A phenylalanine sits among the hydrophobic side chains of a helix in a glucuronosyltransferase from Meloidogyne enterolobii, near a strand whose backbone offers hydrogen bonds. This surface was the target for a 68-residue minibinder. None of the structures or effects described here was tested experimentally; all are computed predictions.

Target sequence: MSRLQVSYASSFSSPSVPVKYLSEKNENKYFLEKAKVKLFVTHGGQNSFNEILKAGVPMIVIPFFGDQLFNATIAEYLGIGLSIKPGDFIEKFQEAFNKIMDKRLLIRPSSYQKNAQEIAKTIKKLIEDKLTFSLTLLKRL

Starting binder: MKQLLLKEGKVRLFRDKNGDFYVAFYDDEDVEPDIEEYDIPEPNGGFTEDEAIEYYEFIVDFAKKYNQ

Predicted starting complex, target first:
Amino acid sequence: MSRLQVSYASSFSSPSVPVKYLSEKNENKYFLEKAKVKLFVTHGGQNSFNEILKAGVPMIVIPFFGDQLFNATIAEYLGIGLSIKPGDFIEKFQEAFNKIMDKRLLIRPSSYQKNAQEIAKTIKKLIEDKLTFSLTLLKRL
Amino acid sequence: MKQLLLKEGKVRLFRDKNGDFYVAFYDDEDVEPDIEEYDIPEPNGGFTEDEAIEYYEFIVDFAKKYNQ
């Protein structure tokens, strides 16, 4: 079945929460506010993996090869995600989802959410410090 | 920047500017994501478009039952 949403989606969507998604309040542009996203499902390619780390949101990684396998290991090591082999996806998705989203703790963030937020905070500080250092060096002429 | 391809309830399928696909679960159905159109590169790895749609459809079906 053809998915024609790409051609028309931006023009016909009703704006409902534009402030958090369309806001450029963060001057650094390295952090997109993902306040409404609770989970990403990704294959774990390096670009997507880095974007999700910056977003501070947990992930389920479905790795096929290469960098994806390494990044899936990193996500589990940092406690920010779980990996599922592609062949196991249907069988194991519910368990992984429930672990990350933990219905019993809906009124407070899971450990996955806390860990993801801390990693994003660390990345934000590193980017800010790098920019400050570079600007300082440029001015020492 | 991301291209929104499909959405149902709190689940959205995106394609980023590198051609990678991912699925996002939102806290609210009414969030309007940034939407930009790109020339779509040929996939060289990861999800094909058909695979991404299959994972998305499974996740949408799961999400409808999640509140049970």

That phenylalanine, target F89, lay against the binder's helix, while the binder's third strand paired with the target strand around K38 to V41. Each variant was built on and compared with the template, meaning the best design so far.

The mutation D27E lengthened a binder loop aspartate that shared a backbone hydrogen bond with target K36 and rested against K36 and K38. The variant was predicted to bind on par with the template. The pose shifted, but glutamate kept those contacts, along with a negative charge that presumably suited the lysines.

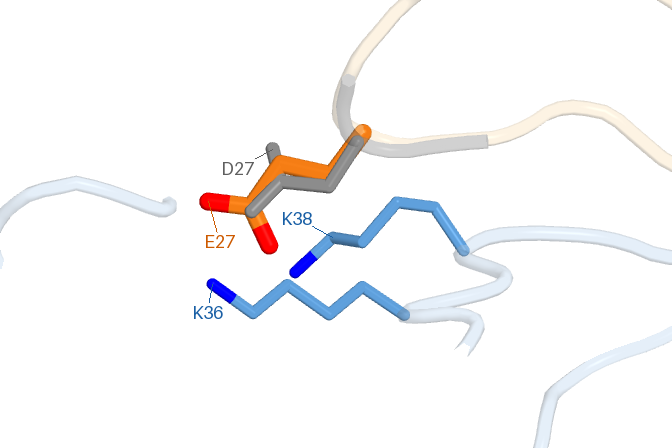
Binder D27E beside target K36 and K38, with the old side chain gray, the new one orange and target residues blue. The close-ups each come from a single predicted structure, whose polar contacts are dashed; the text goes by what most predictions agree on, which may be fewer bonds.

D27N removed the charge from that same aspartate beside target K36 and K38. The prediction was a setback. No reliable pose emerged, so the new contacts were unknown. Since glutamate had been tolerated, charge probably mattered more here than length.

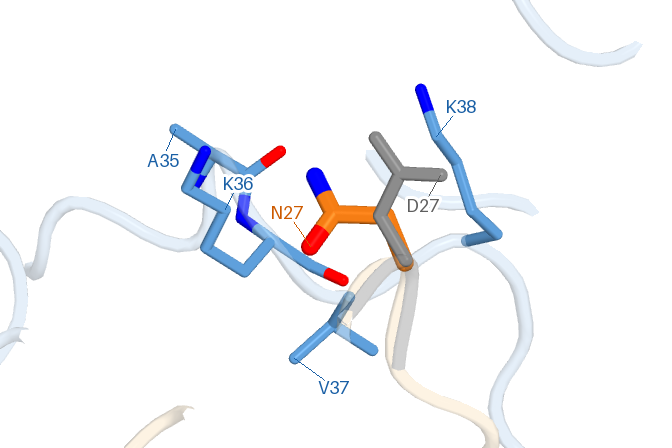
Binder D27N, laid onto the template's pose, near target A35, K36, V37 and K38.

F25M replaced a ring on the binder's third strand that touched target L39 and F97, at a position whose backbone paired with K38 and L39. The computed call was no difference. Methionine preserved these contacts in a shifted pose, suggesting that a flexible hydrophobic chain could stand in for the ring.

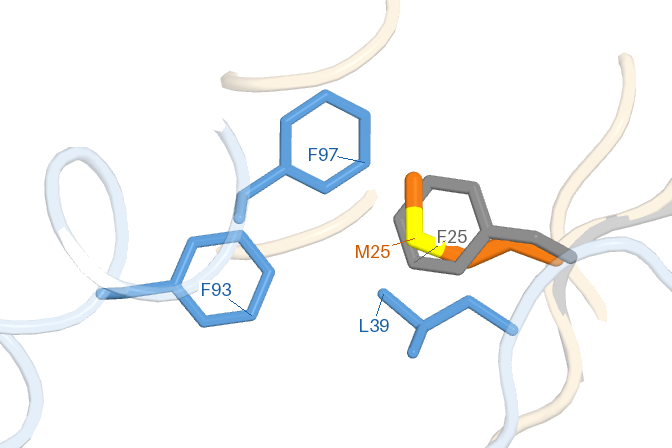
Binder F25M among target L39, F93 and F97.

Q68D changed the binder's last residue, which only grazed target K103. With this mutation, the template was expected to be matched as a binder. The pose moved and the aspartate found no lasting partner, so the chain end seemed to contribute little. The starting design remained the template.

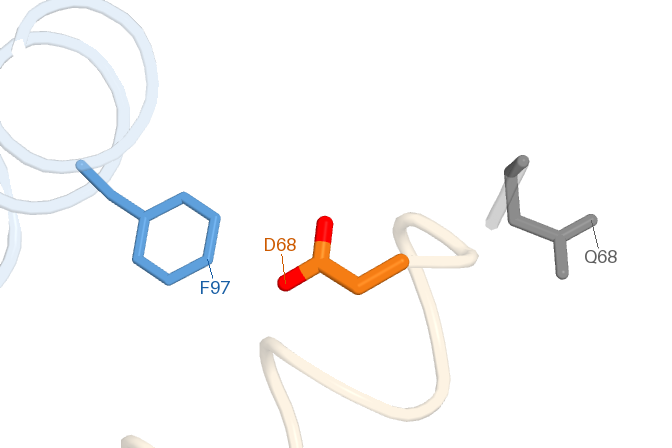
Binder Q68D shown with target F97.

Y55I put a smaller, branched side chain in the binder's helix, where tyrosine had leaned on target I62 and F89. With it in place, the binder was predicted to outperform the template. Isoleucine met target L4 and F89 in a shifted pose, and binder E51 gained a salt bridge to target R3. Removing the bulky ring may have let the helix settle toward the target's N-terminal loop. This variant became the template.

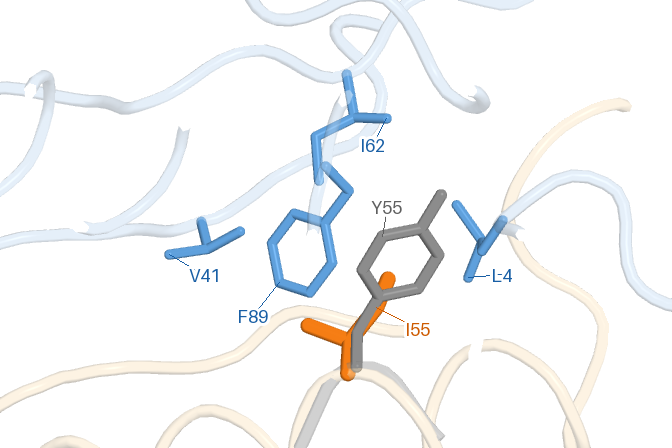
Binder Y55I among target L4, V41, I62 and F89.

E36L swapped a binder loop glutamate, in faint contact with target Y21, for a hydrophobic residue. This was modelled as a poorer binder than the template. Leucine lay against target S23, while binder D27 lost its packing against target K36. A small polar serine probably offered leucine too little to offset that loss.

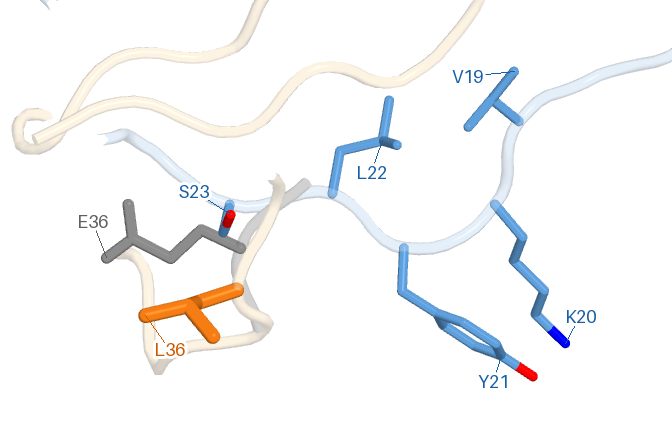
Binder E36L beside the target stretch from V19 to S23.

T48G removed the side chain of a binder loop threonine that brushed target R3. The predicted result was a large setback. Glycine held no steady contact and the pose shifted. Binder Y22, F25 and E49 gained contacts, but F25 lost target M101, F47 lost target T42, and G45 lost its backbone hydrogen bond to target Q68. Glycine's flexibility may have loosened the loop that positioned binder G45 and F47.

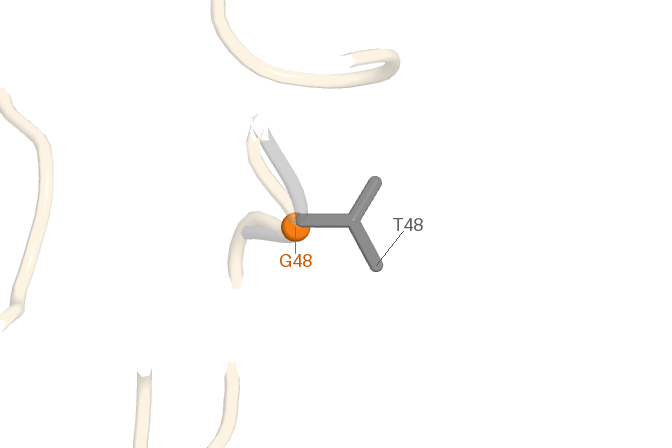
Binder T48G, with no target residue near enough to draw.

Q3W placed a large ring on the binder's first strand, where glutamine had no consistent target contact. The computed call was much worse. Tryptophan merely skimmed target K20, and in the altered pose binder Y66 gained packing with target K103 while D27 lost it with target K36. These contacts did not explain so large a drop.

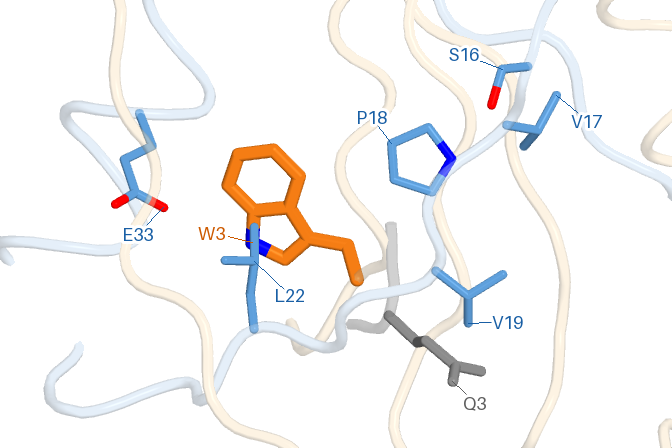
Binder Q3W near target S16, V17, P18, V19, L22 and E33.

P33H replaced a binder loop proline that lightly touched target E33. With this mutation, the template was expected to be outperformed. Histidine itself only grazed target S23, but the pose shifted, binder D27 added a hydrogen bond to the backbone of target K36, and binder V31 reached target A35. Releasing proline's backbone constraint may have helped the loop fit. P33H joined Y55I in the template.

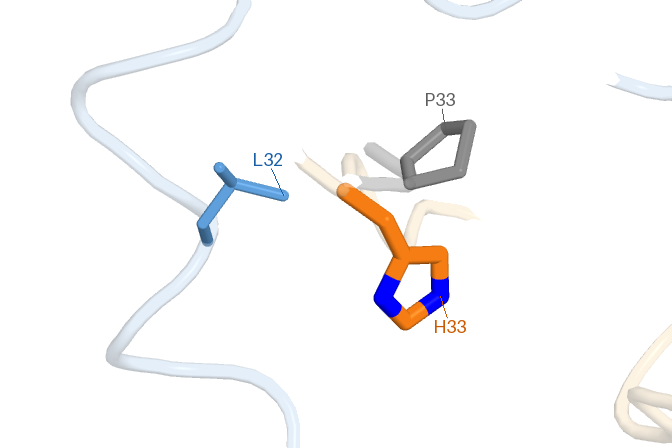
Binder P33H next to target L32.

V31I added a carbon to the binder loop valine now resting on target A35. So modified, the binder matched the template in the prediction. Isoleucine had no steady target contact, while binder E57 picked up target F12, possibly an even trade. Valine was kept.

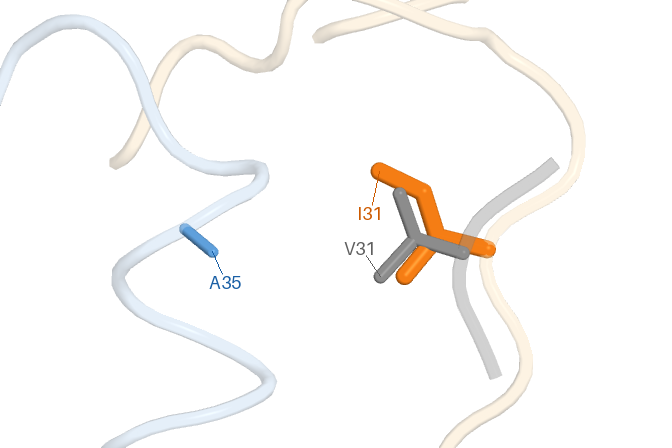
Binder V31I next to target A35.

I59M changed a binder helix residue nestled against target V41, F89 and F93. Predicted binding was on par with the template. Methionine kept V41 and F93 but not F89, and the shifted pose brought binder L5 to target Y21 and gave binder E51 further contacts with target R3. Those gains may have compensated, but the template stayed unchanged.

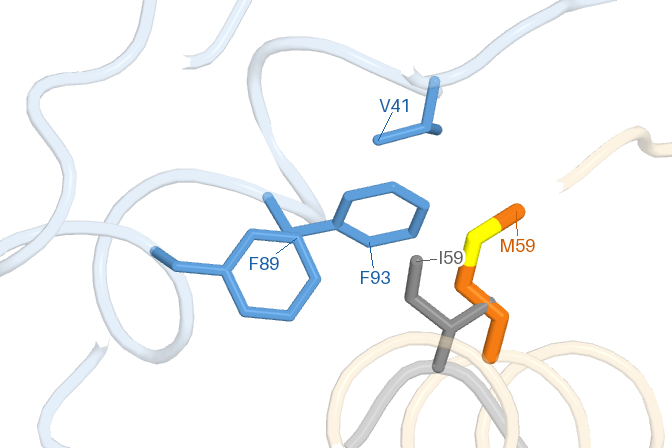
Binder I59M among target V41, F89 and F93.

D27E returned on the newer template, where the binder's aspartate lay against target K36 and K38 and had its added hydrogen bond to the K36 backbone. The computed result was a neutral change. Glutamate kept the backbone pairing and the K38 contact but gave up the added bond and the K36 packing. Retaining the charge again appeared sufficient.

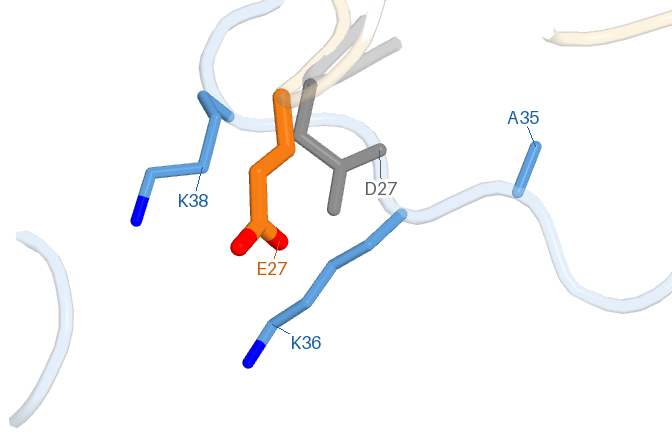
Binder D27E beside target A35, K36 and K38.

F47W enlarged a binder loop ring seated against target T42, H43, I62 and F64. The predicted call was worse. Tryptophan kept those partners, added target V41 and hydrogen-bonded to the I62 backbone. The pose shifted, with binder Q3 and E37 reaching target Y21 and binder F25 trading target M101 for L39. The added contacts did not account for the outcome, though the larger ring may have strained the fit.

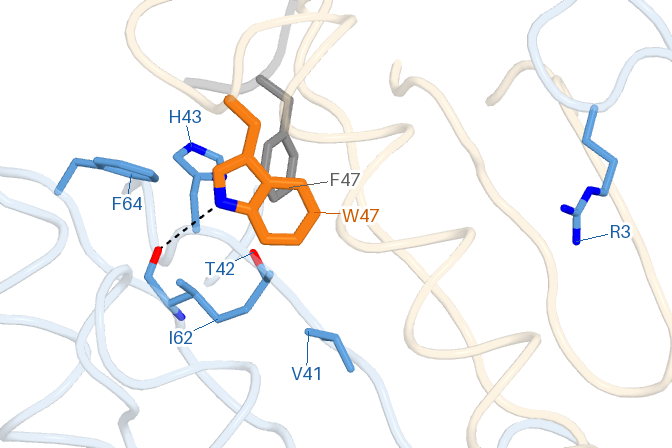
Binder F47W among target R3, V41, T42, H43, I62 and F64.

I59L moved the branch point of the binder side chain that touched target V41, F89 and F93. Here the template was predicted to be by far the better binder. Leucine retained only F93. The shifted binder gained contacts with target F31 and Y21, but D27 lost its added bond to target K36 and V31 left target A35. Since unbranched methionine had been tolerated and had kept V41, leucine's shape was the likely problem.

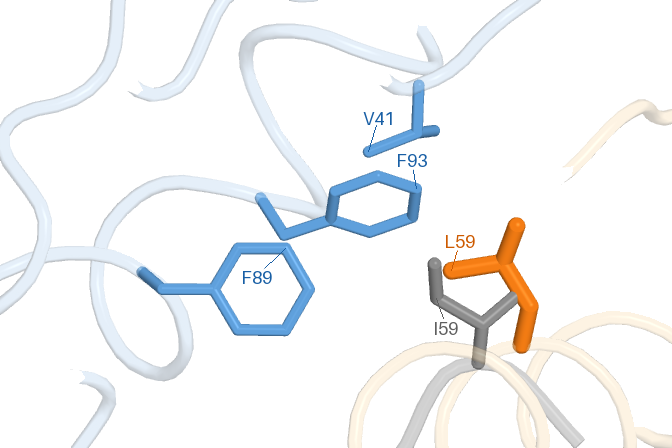
Binder I59L among target V41, F89 and F93.

Y66N put a small polar residue near the end of the binder's helix, where tyrosine had lain against target F97 and K103. With it in place, the binder was computed to outperform the template. Asparagine only brushed target Q94 and K103, while binder E32 gained target F31 and binder E51 bonded to the backbone of target R3. Losing the ring may have eased the fit elsewhere, though the local contacts gave no clear reason. Y66N was carried into the template.

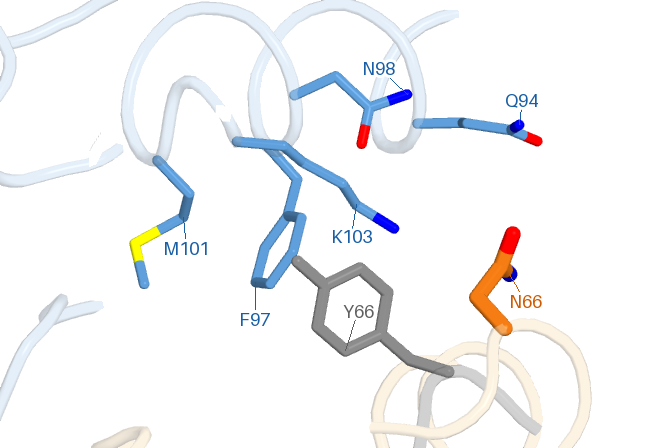
Binder Y66N near target Q94, F97, N98, M101 and K103.

F58K introduced a charge where a binder helix phenylalanine covered target F89, I90 and F93. The variant was predicted to be a far poorer binder than the template. Lysine touched only F89, and binder I59 lost its own contact with that ring. The hydrophobic patch probably lost its cover and accommodated the charge poorly.

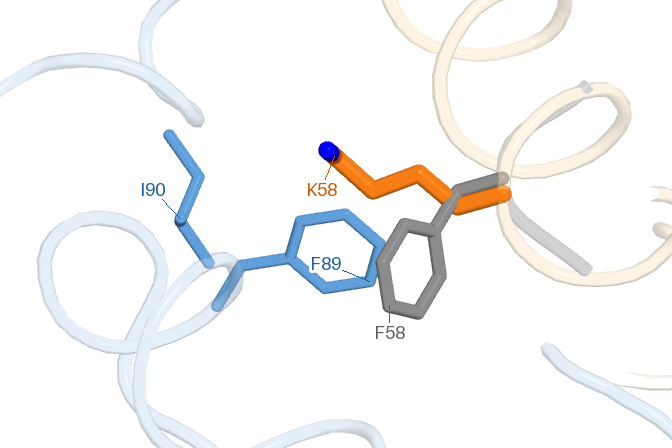
Binder F58K beside target F89 and I90.

The best design overall carried Y55I, P33H and Y66N. It had a confidently modelled interface and was predicted to bind far better than the start.

Final binder: MKQLLLKEGKVRLFRDKNGDFYVAFYDDEDVEHDIEEYDIPEPNGGFTEDEAIEIYEFIVDFAKKNNQ

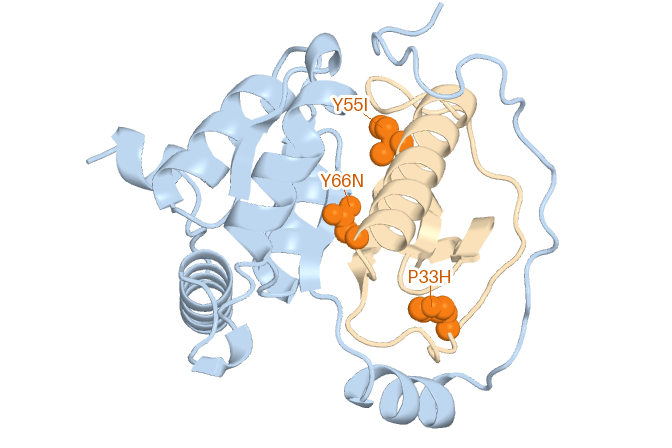
The final complex, with the target pale blue, the binder pale orange and the side chains from P33H, Y55I and Y66N as orange spheres.

For this target, the predictions favored backbone pairing from binder V23, F25 and D27 to the target stretch from K36 to V41, together with hydrophobic cover from binder I55, F58, I59 and F62 over the patch around target F89, F93 and F97. Binder position 25 accepted phenylalanine or methionine, 27 either acidic residue, and 59 isoleucine or methionine. Phenylalanine at binder 47 suited the surface around target H43 and F64, and binder E51 complemented target R3. Smaller residues were preferred to the binder's tyrosines, isoleucine at 55 and asparagine at 66, as was histidine to proline at 33.

In the binder, the predictions disfavored a neutral amide at 27, lysine at 58, leucine at 36 or 59, tryptophan at 3 or 47, and glycine at 48. Several of those positions scarcely touched the target, so the predictions favored preserving the residues around the interface as carefully as those within it.